The target is a DUF4377 domain-containing protein from Haliscomenobacter.

Target sequence: MRNSTILLMALFLLLGCQKEVKTLEEGVFIRIENTSKYTYQDIKVSITEEKFYEPLAPGTSSAYQRFSKAFRYAYIELKINNKRYGLQPIDYVGEEELKDGKYTYQLNVEDTSSLSRQLNLTFKKD

Starting antibody Fv, with heavy and light chains each numbered sequentially: VH: QVQLVQSGAEVKKPGASVKVSCKAFGYTFTDPYVHWVRQAPGQGLEWVGWINTDSGKTNYAQKFQGRVTMTRDTSISTAYMELSRLRSDDTAVYYCARFGYDNPTDDYGSYWGQGTMVTVSS VL: DIQMTQSPSSVSASVGDRVTIACRASQSFRSPLDWYQQRPGKAPQLLIYAGFLLASGVPSRFSGSGSGTDFTLTINSLQPEDFATYYCQQLHNRVLTFGGGTKLEIK

All structures and binding effects are computed rather than measured, with each mutant judged by a model's score for its interface.

## Mutant 1

Changing heavy Asp31 to Glu and light Phe52 to Glu is predicted to diminish binding sharply. In the parent sequence, heavy Asp31 rests against target Ile90, and light Phe52 lies on target Arg84 and Tyr85. The mutant cannot be placed reliably. A carboxylate is probably a poor substitute for a ring covering this strand, although the two effects cannot be separated.

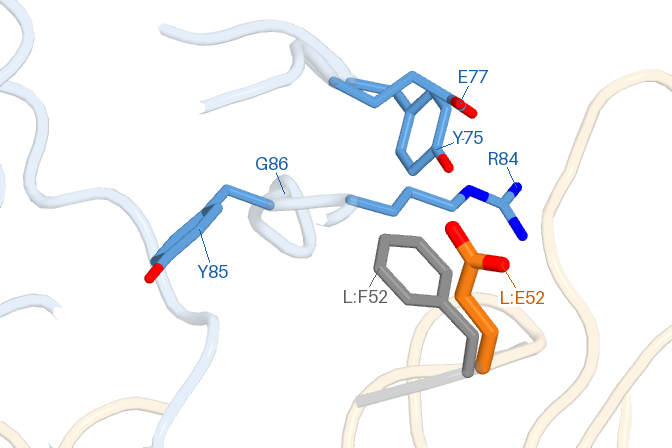
Light Phe52 (gray) to Glu (orange), overlaid on the parent pose, with target Tyr75, Glu77, Arg84 and Tyr85 in blue. These views use one predicted model apiece and draw its polar contacts as dashes; some don't hold up in repeat predictions, and the text doesn't count them.

## Mutant 2

Heavy Tyr101 to Ser with light Pro32 to Tyr is far inferior by the score. Heavy Tyr101 normally contacts target Gln88 and Gln118 and hydrogen-bonds to the Gln88 backbone, while light Pro32 fits against target Tyr75 and Pro89. No dependable pose emerges. Serine may be too short for the first site, or tyrosine too bulky for the second.

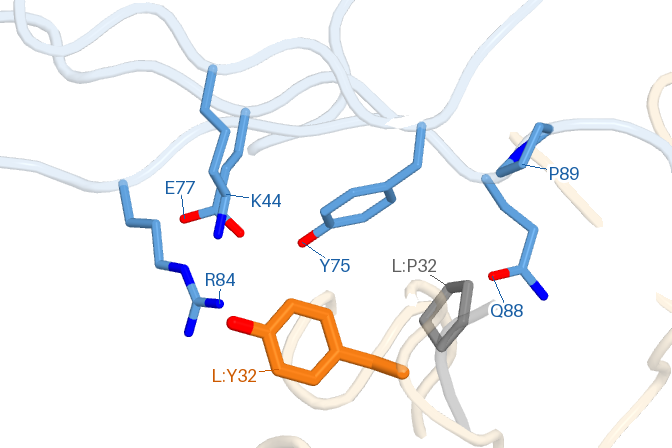
Light Pro32 to Tyr, overlaid on the parent pose, near target Tyr75, Gln88 and Pro89.

## Mutant 3

Heavy Asp106 to Arg is predicted to boost binding and enters the parent sequence. Both residues bond to target Gln118 through their own backbone, so the contacts do not explain the gain. The longer, positively charged side chain may simply suit this part of CDR-H3 better.

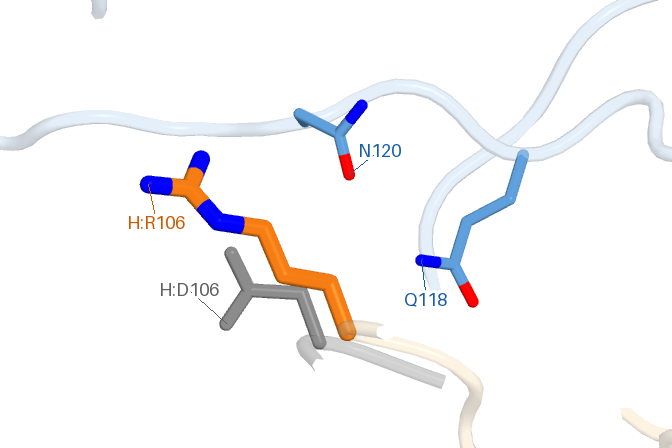
Heavy Asp106 to Arg beside target Gln118 and Asn120.

## Mutant 4

The combination of heavy Tyr33 to Thr and heavy Tyr101 to Phe is inferior by the score. Heavy Thr33 still touches target Val93 but loses the hydrogen bond to its backbone. Heavy Phe101 sits against target Leu87, Ile90 and Gln118, with no hydroxyl to offer the Gln88 backbone. A new bond from the light Ala50 backbone to target Gln88 apparently fails to compensate.

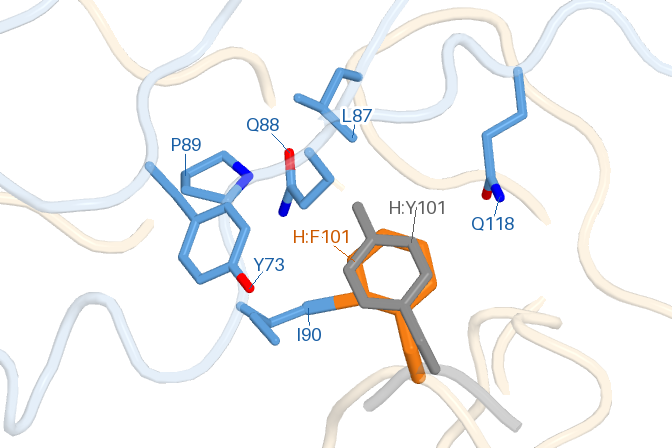
Heavy Tyr101 to Phe among target Leu87, Gln88, Ile90 and Gln118.

## Mutant 5

Mutating heavy Trp50 to Asn and heavy Tyr108 to Asn greatly diminishes predicted binding. In the parent sequence, heavy Trp50 covers target Val93, and heavy Tyr108 leans on target Gln88 while its backbone bonds to target Gln118. The mutant's placement is uncertain, but two small amides are unlikely to replace so much aromatic surface.

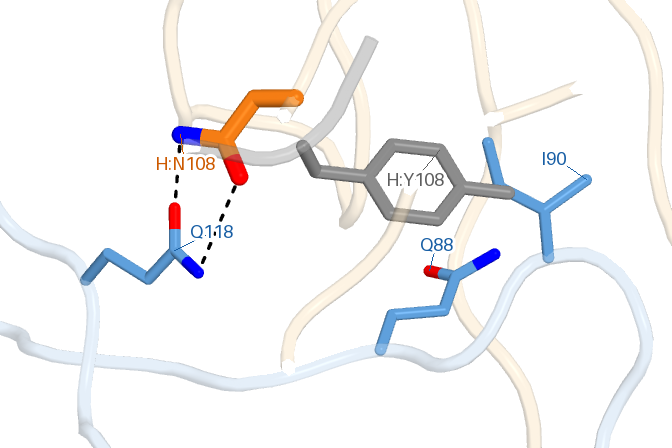
Heavy Tyr108 to Asn with target Gln88, Ile90 and Gln118.

## Mutant 6

Light Leu91 to Ile leaves the score essentially unchanged and is not retained. Either side chain contacts target Val93, suggesting that this hydrophobic contact tolerates a change in branching.

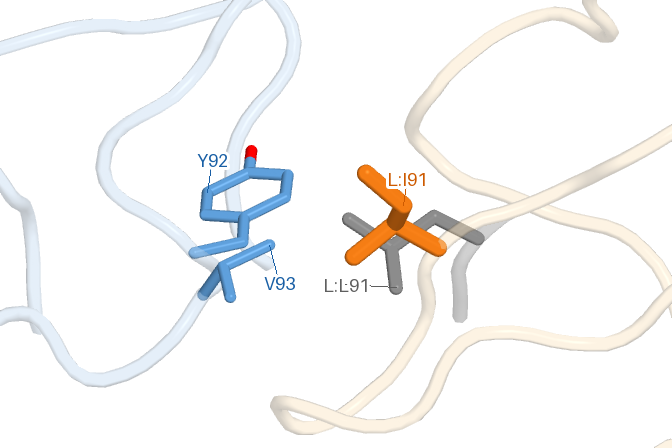
Light Leu91 to Ile next to target Tyr92 and Val93.

## Mutant 7

Light Tyr49 to Leu is predicted to diminish binding severely. This framework tyrosine lies against target Gln88 and hydrogen-bonds to target Gln118, and without it the model finds no convincing pose. Leucine is hydrophobic but offers neither a flat ring nor a hydroxyl, and either loss could matter.

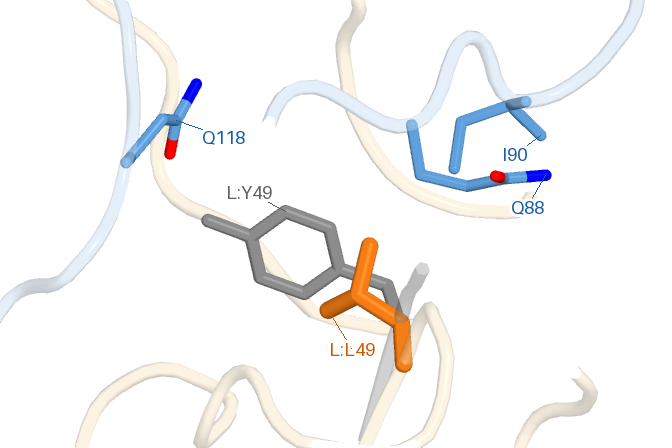
Light Tyr49 to Leu with target Gln88, Ile90 and Gln118.

## Mutant 8

By the score, heavy Tyr108 to Ala is far inferior to the parent sequence. The complex is too uncertain to assign new contacts. Alanine could in principle keep the backbone bond to target Gln118, so the likelier cause is removal of the large side chain from target Gln88.

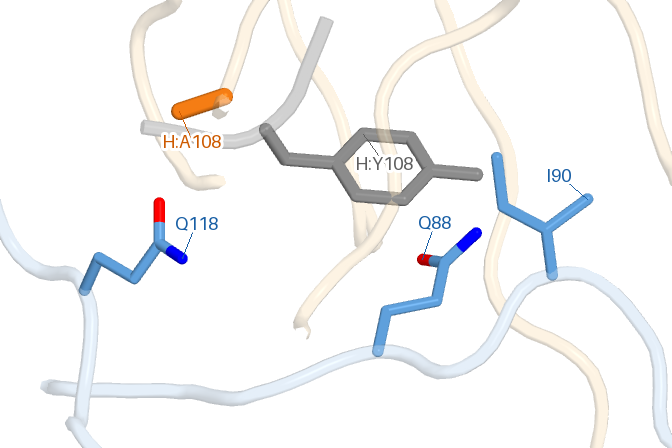
Heavy Tyr108 to Ala near target Gln88, Ile90 and Gln118.

## Mutant 9

Together, heavy Tyr33 to Gly and light Arg94 to Lys are predicted to boost binding, and both are carried forward. Glycine gives up the tyrosine's packing and hydrogen bond with target Val93. Light Lys94, however, settles against Val93, whereas arginine only grazes target Tyr92 and Gly94.

Heavy Trp47 and Asn59 also reach target Val93, and heavy Tyr101 gains contact with target Tyr73. Removing the ring may let other residues close around the valine, although neither mutation is tested alone.

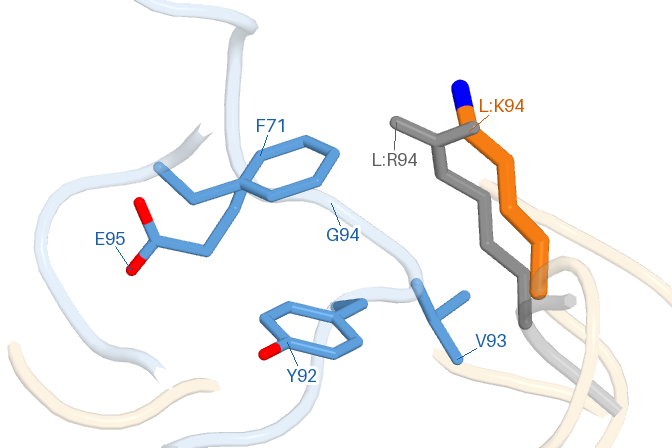
Light Arg94 to Lys beside target Tyr92, Val93 and Gly94.

## Mutant 10

Light Tyr49 to Asn strongly diminishes predicted binding. Asparagine bonds to the backbone of target Gln88 but loses the tyrosine's packing there and its bond to target Gln118. Although some contacts form elsewhere, heavy Tyr101 loses its bond to target Gln88 and its contact with target Ile90. As with leucine, the missing aromatic side chain seems to unsettle the wider interface.

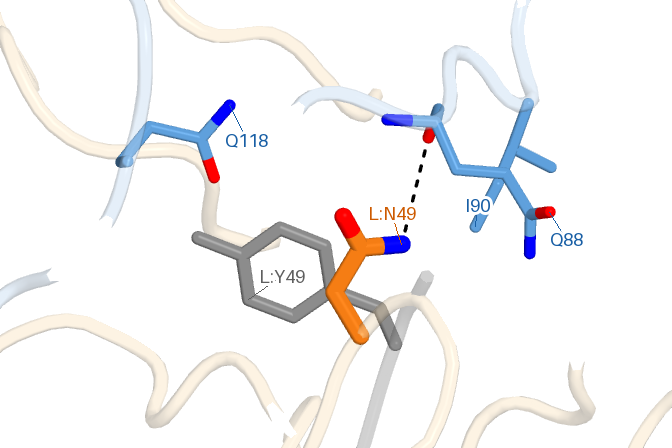
Light Tyr49 to Asn with target Gln88, Ile90 and Gln118.

## Mutant 11

Light Arg30 to Tyr with light Tyr49 to Phe scores about level with the parent sequence, which is kept. Light Tyr30 trades arginine's bond to the target Thr48 backbone for broader contact along target Thr48, Glu49 and Glu50. Light Phe49 loses the bond to target Gln118 but stays against target Gln88. Compared with leucine and asparagine, this suggests that the ring matters more than the hydroxyl, though light Tyr30 could be masking a cost.

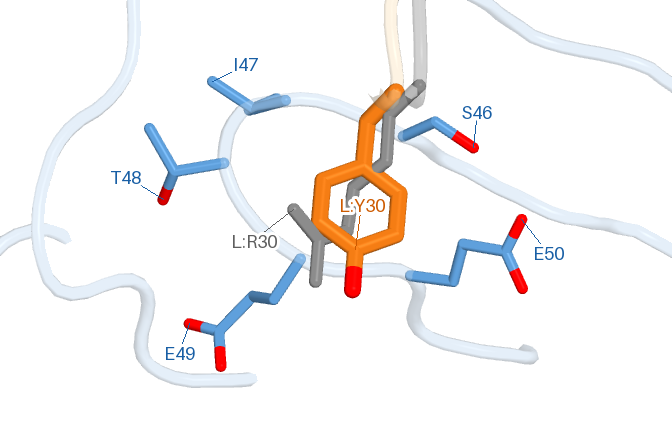
Light Arg30 to Tyr alongside target Thr48, Glu49 and Glu50.

## Mutant 12

Heavy Asp107 to Gln plus light Lys94 to Gly is superior by the score and becomes the parent sequence. Aspartate only brushes target Gln118, whereas the longer, neutral glutamine hydrogen-bonds to it. Light Gly94 gives up the contact with target Val93 and merely skims target Asp91.

Around this target loop, heavy Pro32 and Trp50 now meet Tyr92, and heavy Asn52 bonds to the Val93 backbone, while a few contacts lapse, including that of heavy Trp47 with Val93. The gain may reflect the glutamine's bond, the rearranged packing or both.

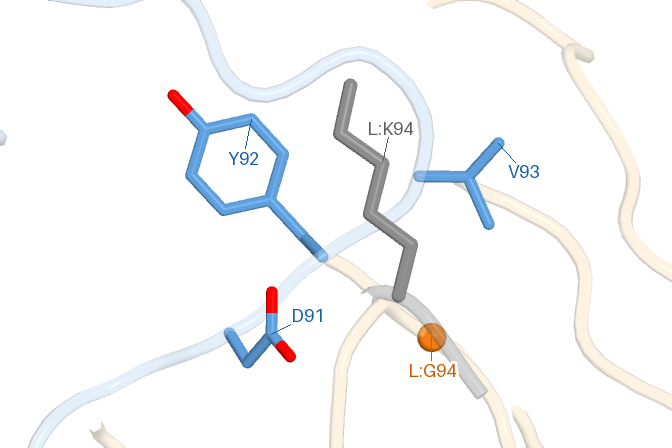
Light Lys94 to Gly near target Asp91, Tyr92 and Val93.

## Mutant 13

Changing heavy Pro32 to Lys and heavy Arg106 to Ser is predicted to diminish binding. Lysine loses the proline's contact with target Tyr92, and heavy Asn52 and Lys57 lose contacts with target Val93. In the current parent sequence, heavy Arg106 extends over target Asn120 and bonds to the target Leu121 backbone. Serine keeps only the main-chain bond to target Gln118, so arginine's reach appears useful, though either mutation could account for the decline.

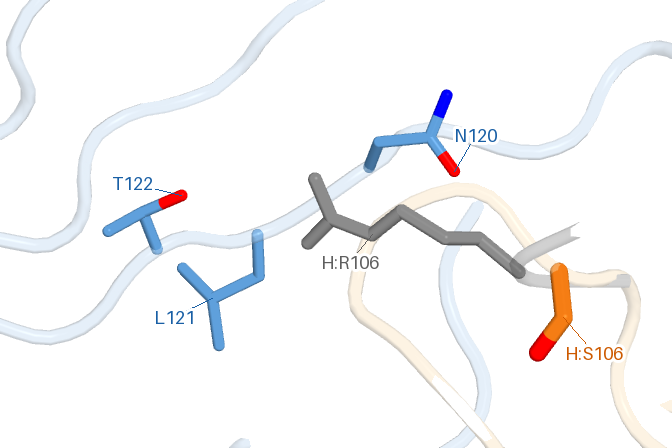
Heavy Arg106 to Ser with target Asn120, Leu121 and Thr122.

## Mutant 14

The pairing of heavy Gly100 to Gln and light Arg30 to Lys is far inferior by the score. Heavy Gln100 loses glycine's faint contact with target Ile90. Light Lys30 bonds through its backbone to target Ser46 and touches target Glu50, replacing arginine's marginal contacts. The antibody shifts, however, and heavy Tyr101 loses its bond to target Gln88 and its packing with target Ile90. One possibility is that CDR-H3 needs glycine's small size or flexibility here.

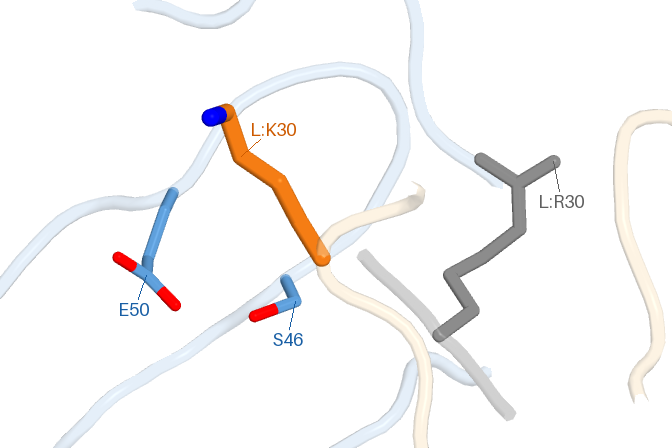
Light Arg30 to Lys, with the parent overlaid on the new pose, near target Ser46 and Glu50.

## Mutant 15

Predicted binding diminishes steeply on changing heavy Tyr101 to Asp and light Ser31 to Ala. Aspartate only grazes target Ile90, giving up the tyrosine's contacts with target Gln88 and Gln118. The pose moves, and heavy Pro32 and Trp50 part from target Tyr92. Light Ser31 has no stable contact and alanine scarcely reaches target Tyr75, so the heavy mutation is the more plausible cause, though it is not isolated.

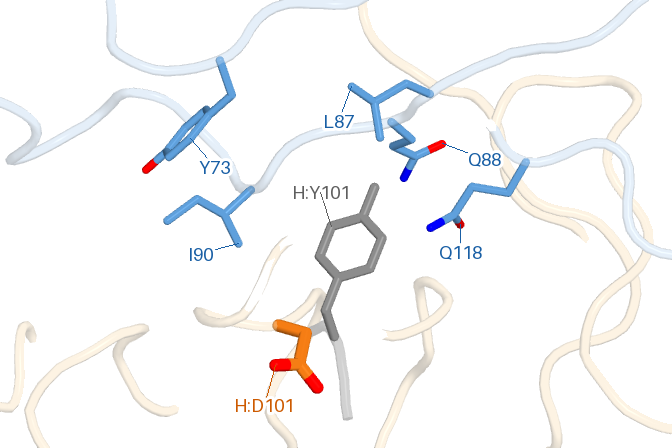
Heavy Tyr101 to Asp among target Gln88, Ile90 and Gln118.

## Mutant 16

Heavy Thr58 to Tyr with light Asn93 to Gly makes no appreciable difference to the score, and neither is kept. Heavy residue 58 remains at the fringe of target Val93, and light residue 93 makes no lasting contact in either form. Both seem peripheral, although heavy Lys57 loses its contact with target Val93.

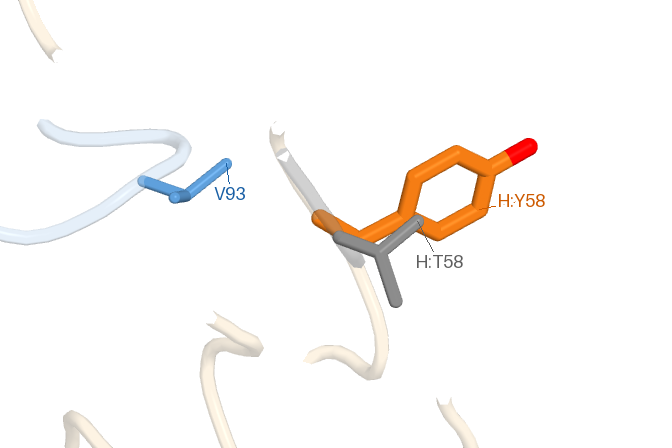
Heavy Thr58 to Tyr beside target Val93.

## Best sequence and predicted preferences

Mutant 12 is the best overall and is far superior to the start by the score. It carries heavy Tyr33 to Gly, heavy Asp106 to Arg, heavy Asp107 to Gln and light Arg94 to Gly, and its interface is modelled with confidence.

Final sequence: VH: QVQLVQSGAEVKKPGASVKVSCKAFGYTFTDPGVHWVRQAPGQGLEWVGWINTDSGKTNYAQKFQGRVTMTRDTSISTAYMELSRLRSDDTAVYYCARFGYDNPTRQYGSYWGQGTMVTVSS VL: DIQMTQSPSSVSASVGDRVTIACRASQSFRSPLDWYQQRPGKAPQLLIYAGFLLASGVPSRFSGSGSGTDFTLTINSLQPEDFATYYCQQLHNGVLTFGGGTKLEIK

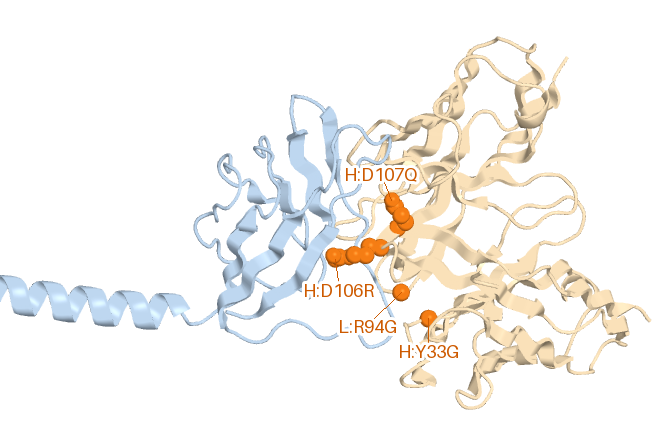
The final complex, with the target pale blue, the antibody pale orange and side chains that differ from the start as orange spheres.

The predictions favor a binder that surrounds target Gln88 and Gln118 with rings and hydrogen-bond partners. Tyrosines at heavy 101 and 108 and an aromatic residue at light 49 form this core, supported by bonds from light Asp34 and heavy Gln107. Arginine at heavy 106 extends the interface to target Asn120 and Leu121.

On the target loop from Asp91 to Val93, the favored arrangement uses heavy Pro32, Trp50, Asn52 and Lys57 and light Leu91, with glycines at heavy 33 and light 94 perhaps making room. Light Pro32 and Phe52 supply nonpolar surface against the target strands at Tyr75, Arg84 and Tyr85.

Light 91 tolerates isoleucine, and heavy 58 and light 93 appear permissive. The predictions argue most clearly against nonaromatic replacements in the core. With less certainty, because the evidence comes from paired mutations, they also disfavor replacing either Pro32, shrinking heavy Trp50, enlarging heavy Gly100 or placing an acid at light 52.